Fitting a nanobody to MinC

How do you grip a protein surface where charged and oily side chains sit next to each other? The site considered here, on the septum formation inhibitor MinC from Clostridium, mixes glutamates and arginine with isoleucine and methionine, spread over strands and loops. A binder has to cover the oily parts without stranding the polar groups that it cuts off from water.

The target sequence is: MRRTVRSGQIINYPGNIVIIGDVNAGSEIYADGNIIVLGALKGYAHAGFGGNSKAIVAAFYLQPEILQIANVMTRSPEGSDKPQYPEVARVKGGTIIVEPYLPNKFI

The starting binder is a nanobody of 123 residues: QVQLQESGGGLVQAGSSLRLACAATGSFSSIYRMGWYRQAPGKQRGMVAIIRDDGSTDYADSVKGRFTISRDNAKNTVYLQMNSLKPEDTATYYCHAIVPLPGAPPNDLDQYWGQGTQVTVSS

This is the structural model for those sequences.
């Protein structure tokens, strides 16, 4: 998907989604699988909608209002700085953790 | 634990207005976000309007300019004023709330849904 997702837009896909562009505040993305944003993710993102807790959410700038993976939901801390590197969110130990994407983590 | 009770649904003619209300009760210290989602038969549930604890709002494109969400903090109640109703607005409207998860890290959340109220718009 090669476009910006604007405020008031809702995307729902029964699989993995890759967005080449930004996901602006006020937008919502739902996927049964992973959500990958090659840009800034600022809206609401729900990966693993069918209960797949191994789904991830990744972005060049991971700045969501709300992240949900399967049944685990969290918000970005207030006053967070803009990320300086790509980040990946996943469920670990029943909570969502966010880690820098390092090129050697996926090889 | 949070309970959400919707009211104000009904059958109206196109061009009419309705006002939905959703009252939140139960044990909670705050509500981060409340809003309305709708689901028509054969369609997925979709966001209509939301209002946050700081008063900011978001609307689906299909309802912008016609629907207004507001809240009464003293009553923990949100309202959806629906003007210029169209047959395509026919759906079950669900109240939704997002609250901090008690006893968890500060940004962990939980969510609650109402039972839904039917809105039917005839031509």
């Amino acid at each position: 998907m090669r476009r910006t997702v604007r405020s008031g837009q809702i995307i729902n896909y029964p699989g993995n989604i890759v967005i080449i562009g930004d996901v602006n505040a006020g937008s919502e993305i739902y996927a049964d699988g992973n959500i990958i944003v090659l840009g800034a993710l600022k809206g609401y993102a729900h990966a693993g909608f069918g209960g797949n807790s191994k789904a991830i959410v990744a972005a060049f700038y991971l700045q969501p209002e709300i992240l949900q993976i399967a049944n685990v939901m969290t918000r970005s801390p207030e006053g967070s700085d803009k990320p300086q590197y790509p980040e990946v969110a996943r469920v670990k130990g029943g909570t969502i953790i966010v880690e820098p994407y390092l090129p050697n983590k996926f090889i | 634990q949070v309970q959400l009770q919707e009211s104000g649904g009904g059958l109206v003619q196109a061009g009419s207005s309705l006002r939905l209300a959703c009252a939140a009760t139960g044990s909670f210290s705050s509500i981060y976000r409340m809003g309305w989602y709708r689901q028509a038969p054969g369609k997925q549930r979709g966001m209509v309007a939301i209002i946050r604890d700081d008063g900011s709002t978001d609307y689906a494109d299909s309802v912008k300019g016609r629907f207004t969400i507001s809240r009464d903090n003293a009553k923990n109640t949100v309202y959806l004023q629906m003007n210029s109703l169209k047959p395509e607005d026919t759906a079950t409207y669900y109240c939704h709330a997002i609250v901090p998860l008690p006893g968890a890290p500060p940004n962990d959340l939980d969510q609650y849904w109402g039972q839904g109220t039917q809105v039917t718009v005839s031509s």

Residues are numbered sequentially along each chain, with no antibody numbering scheme. Every structure and every effect on binding described here is computed, not measured.

In the starting model, the binder's CDR1 and CDR2 loops present Y32, R33 and R52 to a patch containing the target's E28, E65 and I66, while binder D58 reaches target S7. CDR3 runs along the target from M73 to P77, and the framework adds contacts of its own. Each mutant is made from the best design so far and compared with it.

Problem: What happens on changing L to A at position 109, in CDR3?

Solution: The mutant is a far poorer predicted binder and is dropped. L109 lies against the target's M73, T74 and R75, with a backbone hydrogen bond to M73. With alanine, no reliable binding pose emerges. Alanine could make the same backbone bond, which suggests that leucine's hydrophobic bulk helps hold the loop in place.

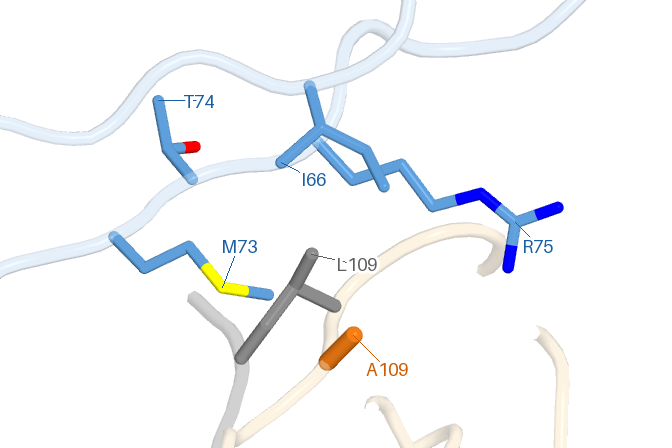
L to A at position 109, with the old side chain in gray, the new one in orange, and target residues I66, M73, T74 and R75 in blue. Throughout, dashed lines are the polar contacts of just the one model drawn; the text follows the consensus of the predictions, so the two can differ.

Problem: How does P to V at position 100, also in CDR3, fare?

Solution: It ranks higher and becomes the best design so far. Neither residue makes a lasting contact with MinC, but others shift. Binder I98 now rests on target I66, binder Y32 moves its hydrogen bond to the backbone of target E65, and binder N107 trades its backbone-to-backbone bond with target R75 for another hydrogen bond to that residue. Removing proline's rigid ring may let the loop settle differently.

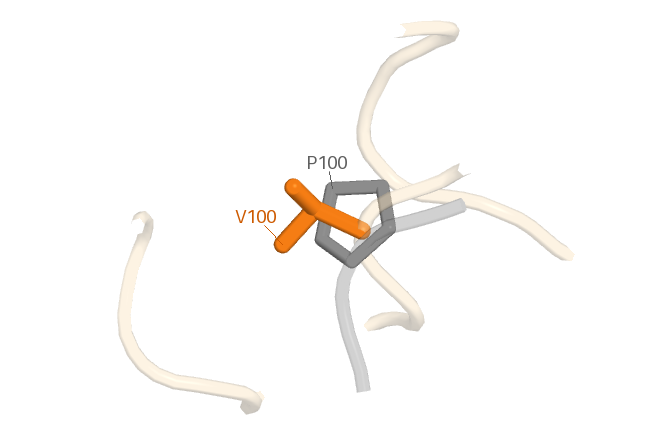
P to V at position 100, with no target residue near enough to draw.

Problem: What does Y to W at position 32, in CDR1, do?

Solution: This mutant ranks far lower, so tyrosine stays. Y32 hydrogen-bonds to the backbone of target E65 and leans on target R75, whereas the tryptophan version cannot be placed on MinC with confidence. The larger double ring may not fit the space.

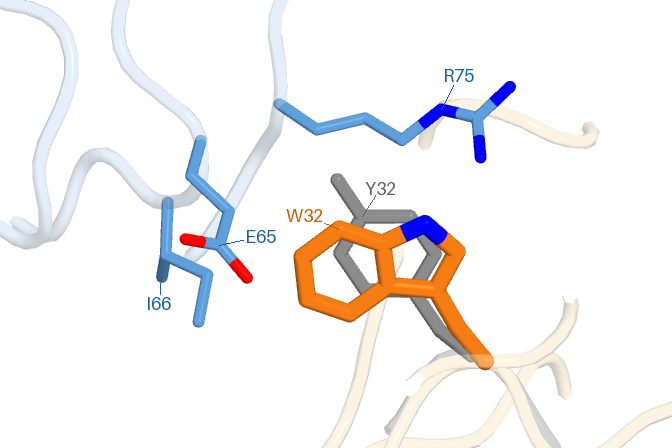
Y to W at position 32, laid onto the earlier design's pose, with target E65, I66 and R75.

Problem: What about L to Q at position 109?

Solution: The result is a much poorer predicted binder, and leucine is retained. Its contacts with target M73, T74 and R75 again give way to an uncertain pose. Glutamine is long enough but ends in a polar amide, so together with alanine it suggests that this spot needs both size and hydrophobicity.

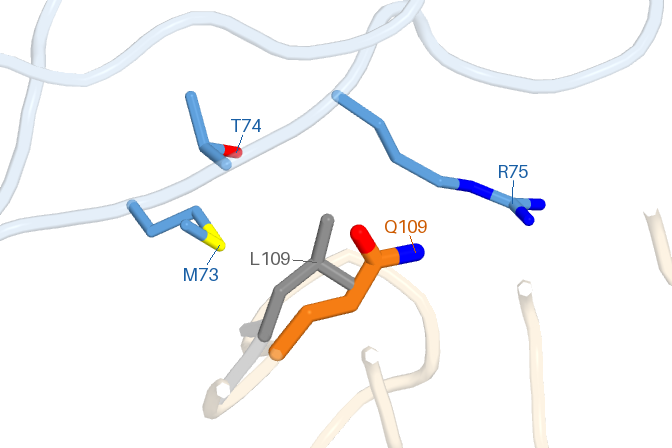
L to Q at position 109, laid onto the earlier design's pose, with target M73, T74 and R75.

Problem: Next door in CDR3, what follows from D to Q at position 108?

Solution: We get a better predicted binder, and the mutation is kept alongside V100. Aspartate only grazes target M73, and glutamine only grazes M73 and T74. Binder N107 returns to its backbone-to-backbone bond with target R75, giving up the other one. Removing a charge may help the loop lie along the target, though these small shifts do not establish a cause.

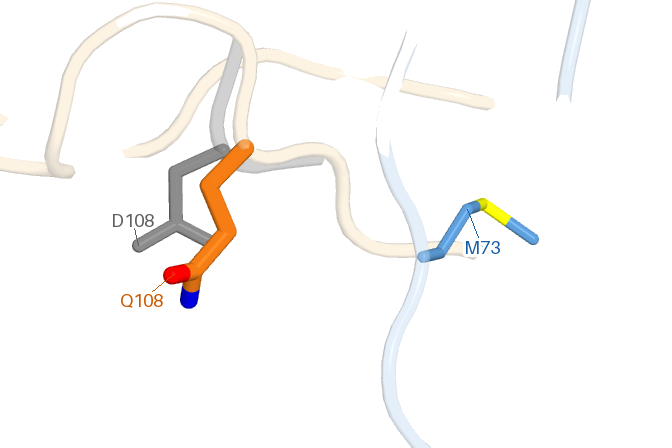
D to Q at position 108, beside target M73.

Problem: What is the effect of D to T at position 110, in CDR3?

Solution: The ranking is essentially unchanged, and the mutation is not kept. Neither side chain engages MinC consistently, so this charge seems to matter little. A salt bridge appears between binder D61, in the framework, and target R6, but brings no clear advantage.

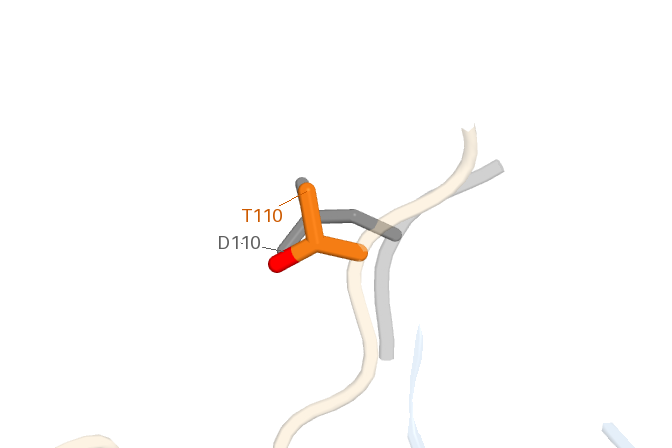
D to T at position 110, with no target residue within drawing range.

Problem: How does the design respond to N to Y at position 107, in CDR3?

Solution: It ranks about level, so asparagine stays. Both residues use their backbone to hydrogen-bond to target T74 and R75, and both rest against R75 and P77. Bonds made by the main chain can survive a very different side chain, which probably explains the tolerance.

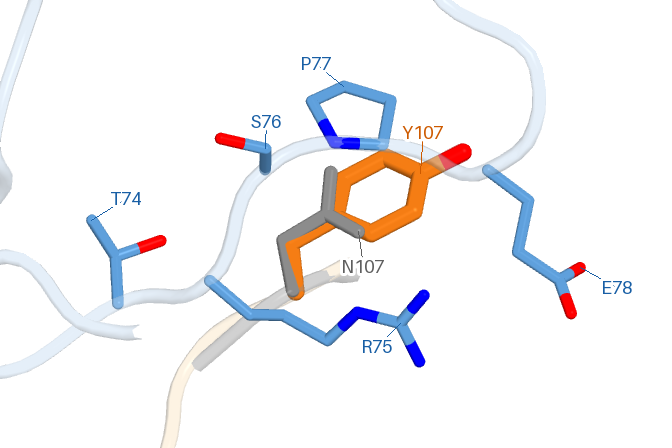
N to Y at position 107, along target residues T74 to E78.

Problem: Toward the end of CDR3, what comes of Q to D at position 111?

Solution: This one ranks higher and joins V100 and Q108 in the best design so far. Aspartate touches target M73 just as glutamine does. The gains lie elsewhere, as binder Y37 in the framework meets target I10 and binder L109 extends to target I66. A carboxylate is no natural partner for methionine, so the benefit may be indirect, through closer seating of these hydrophobic groups.

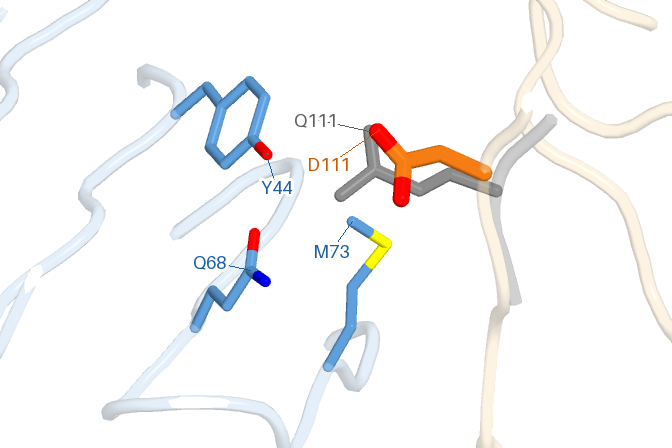
Q to D at position 111, near target Y44, Q68 and M73.

Problem: What happens with D to L at position 58, in CDR2?

Solution: The mutant falls far lower in the ranking and is set aside. D58 hydrogen-bonds to target S7 and sits against target G26. Leucine keeps the G26 contact but cannot make the bond, and a new contact between binder I98 and target M73 does not compensate. These target loops seem to suit a small, polar, negatively charged partner.

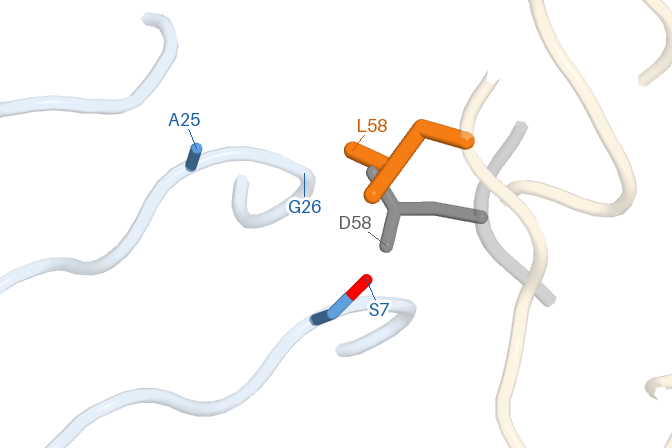
D to L at position 58, with target S7, A25 and G26.

Problem: How about R to D at position 52, also in CDR2?

Solution: It is a far poorer predicted binder, and arginine remains. R52 lies against target E65 and forms a salt bridge with it. With aspartate, the complex has no dependable pose. The likely cause is that an attraction has become a repulsion between carboxylates.

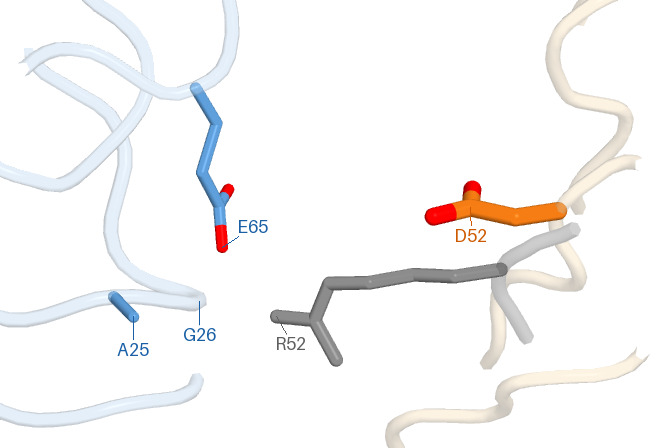
R to D at position 52, with target A25, G26 and E65.

Problem: What does D to L at position 111 bring?

Solution: A much lower ranking, so aspartate stays. D111 rests on target M73, and leucine might look like a better match for methionine, yet the modelled pose becomes uncertain. That contact does not explain the result. Perhaps the position needs a polar group to face water or to shape the loop.

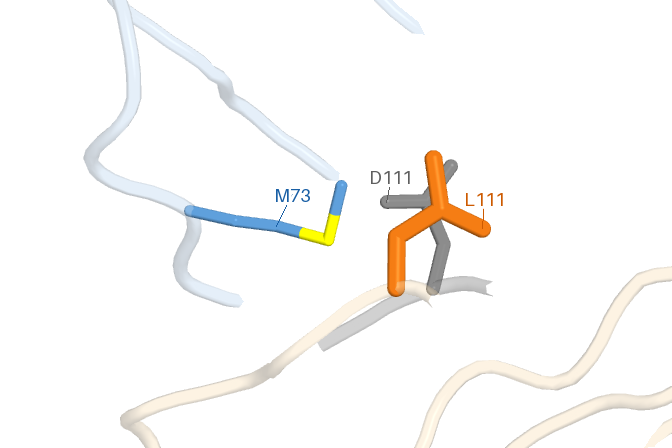
D to L at position 111, beside target M73.

Problem: What results from Y to G at position 59, in CDR2?

Solution: The mutant is a better predicted binder and takes over as the best design so far. Tyrosine and glycine alike only brush target S7 and G8, and no other contact changes. Glycine's flexibility might help neighboring binder D58 settle, but the contacts offer no explanation.

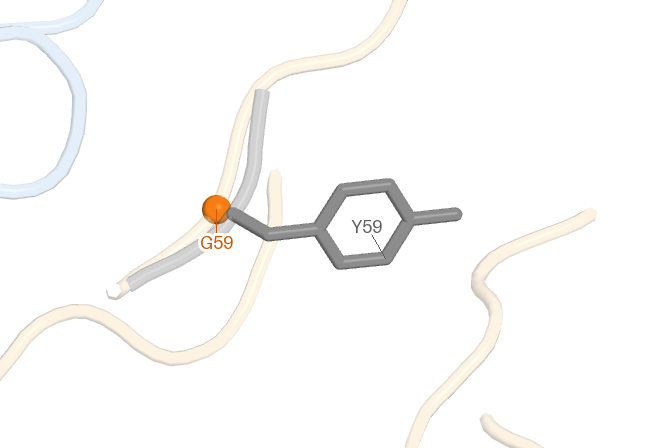
Y to G at position 59, with no target residue close enough to show.

Problem: How does R to Q at position 52 compare?

Solution: It ranks lower and is not carried forward. Arginine's salt bridge and packing with target E65 are replaced by a neutral hydrogen bond, while binder I98 gains contact with target M73. The loss is milder than with aspartate, so the order of positive, neutral, then negative fits a preference for complementing the glutamate's charge.

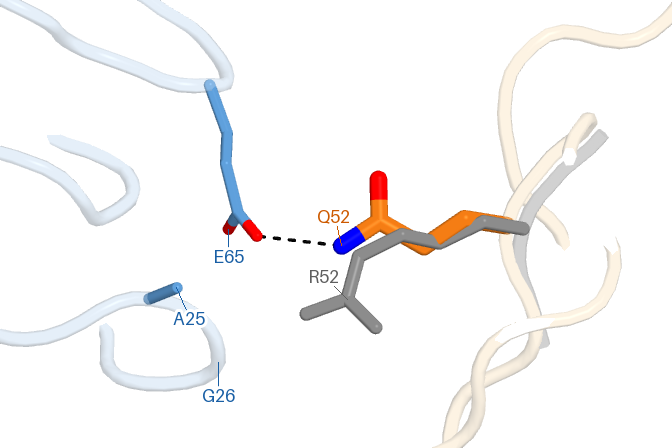
R to Q at position 52, with target A25, G26 and E65.

Problem: What happens on changing Y to F at position 32?

Solution: Predicted binding is about the same, and tyrosine is kept. Phenylalanine still lies against target I66 and R75 but has no hydroxyl to bond to the backbone of target E65. Binder R33 also loses its salt bridge to E65, and binder I98 its contact with I66, at little apparent cost. Set beside tryptophan, this suggests that ring size matters more than the hydroxyl.

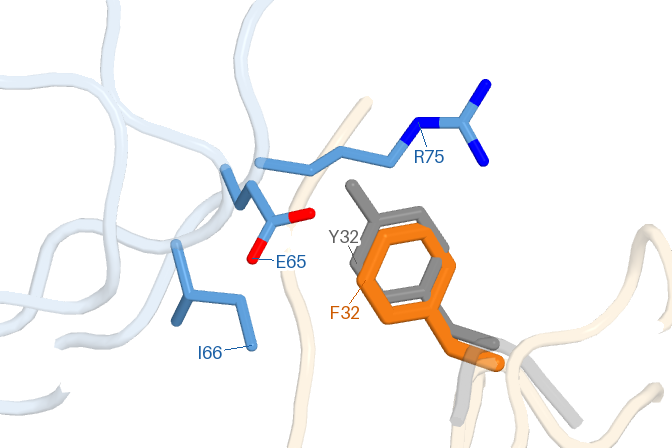
Y to F at position 32, with target E65, I66 and R75.

Problem: Where does D to H at position 58 leave the design?

Solution: It ranks far lower, and aspartate remains. Histidine preserves the hydrogen bond to target S7 and the contact with G26, and even adds packing on S7 and a bond to the backbone of G8, although binder M47 loses touch with G8. A hydrogen bond alone is evidently not enough. Leucine and histidine are both bulkier than aspartate and lack its negative charge, and either difference could be responsible.

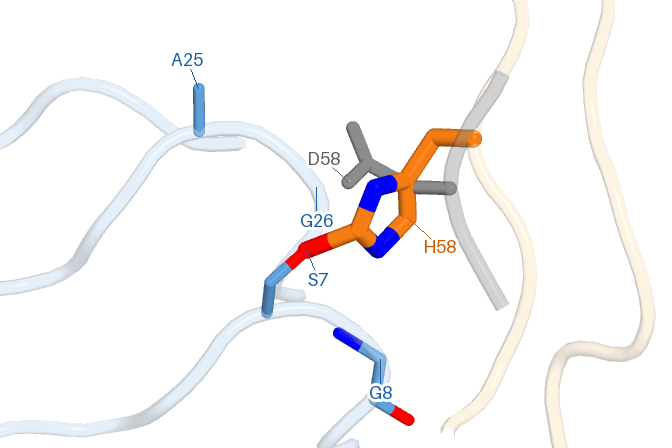
D to H at position 58, with target S7, G8, A25 and G26.

Problem: What about N to T at position 107?

Solution: The mutant ranks much the same and is not adopted. Threonine keeps the backbone bonds to target T74 and R75 and the packing on R75 and P77. It loses an additional hydrogen bond that asparagine makes to R75 in the current design. As with tyrosine, the main chain appears to do the important work.

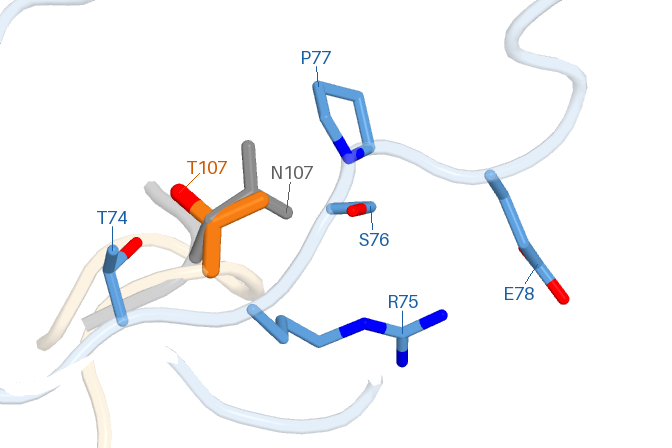
N to T at position 107, along target residues T74 to E78.

Problem: How does D to I at position 111 turn out?

Solution: This is a far poorer predicted binder, so it is discarded. Isoleucine still touches target M73, and binder Q44 gains contact with target N12. However, binder R33 loses its salt bridge to target E65, while binder Y37 and I98 part from target I10 and I66, respectively. As with leucine, a hydrophobic residue here seems to unsettle the wider interface.

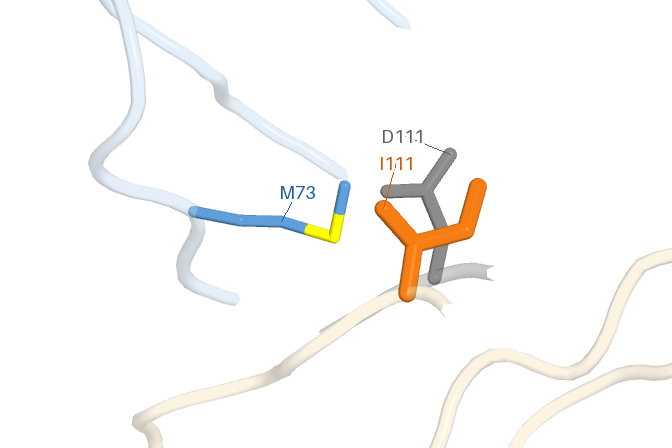
D to I at position 111, beside target M73.

Problem: What is the effect of R to S at position 33, in CDR1?

Solution: The ranking drops far lower, and arginine stays. R33 forms salt bridges with target E28 and E65 and lies against I66, while serine makes no lasting contact. Binder Y32 also shifts its hydrogen bond from the backbone of E65 to the side chain. Serine probably lacks both the reach and the charge for this acidic patch.

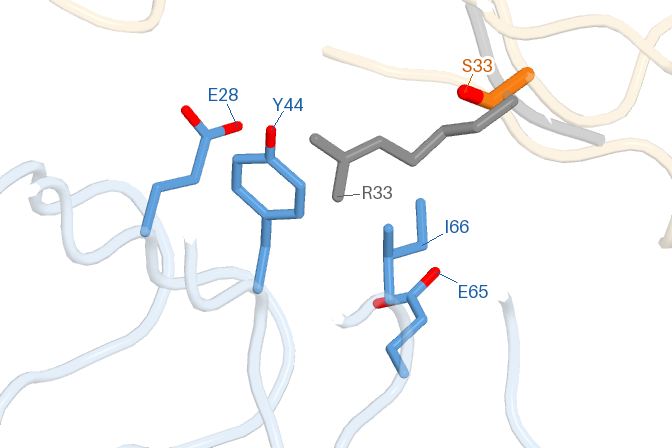
R to S at position 33, with target E28, Y44, E65 and I66.

The best design overall carries P to V at position 100, D to Q at position 108, Q to D at position 111 and Y to G at position 59. It is a far better predicted binder than the start, with a confidently modelled interface.

Its sequence is: QVQLQESGGGLVQAGSSLRLACAATGSFSSIYRMGWYRQAPGKQRGMVAIIRDDGSTDGADSVKGRFTISRDNAKNTVYLQMNSLKPEDTATYYCHAIVVLPGAPPNQLDDYWGQGTQVTVSS

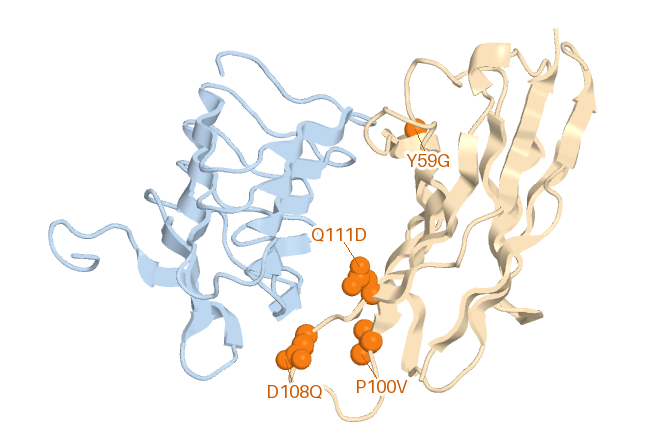
The final complex, with the target in pale blue, the binder in pale orange, and side chains that differ from the start as orange spheres.

So what does MinC want from a binder? The predictions favor arginines at binder positions 33 and 52, facing the acidic patch of target E28 and E65. They favor leucine at 109 against target I66 and M73 to R75, a single aromatic ring at 32 against target I66 and R75, and aspartate at 58 beside target S7. Position 107 contributes mainly through its backbone and accepts varied side chains. In the final model, binder Y37, M47 and I98 add packing on target I10, E28 and I66, although they are untested by mutation.

The predicted gains come from the margins of the interface, with valine at 100, glutamine at 108, glycine at 59 and aspartate at 111, and probably act indirectly. The predictions argue against removing either arginine's charge, making 109 small or polar, enlarging the ring at 32, putting bulkier uncharged residues at 58, or making 111 hydrophobic just because it touches a methionine.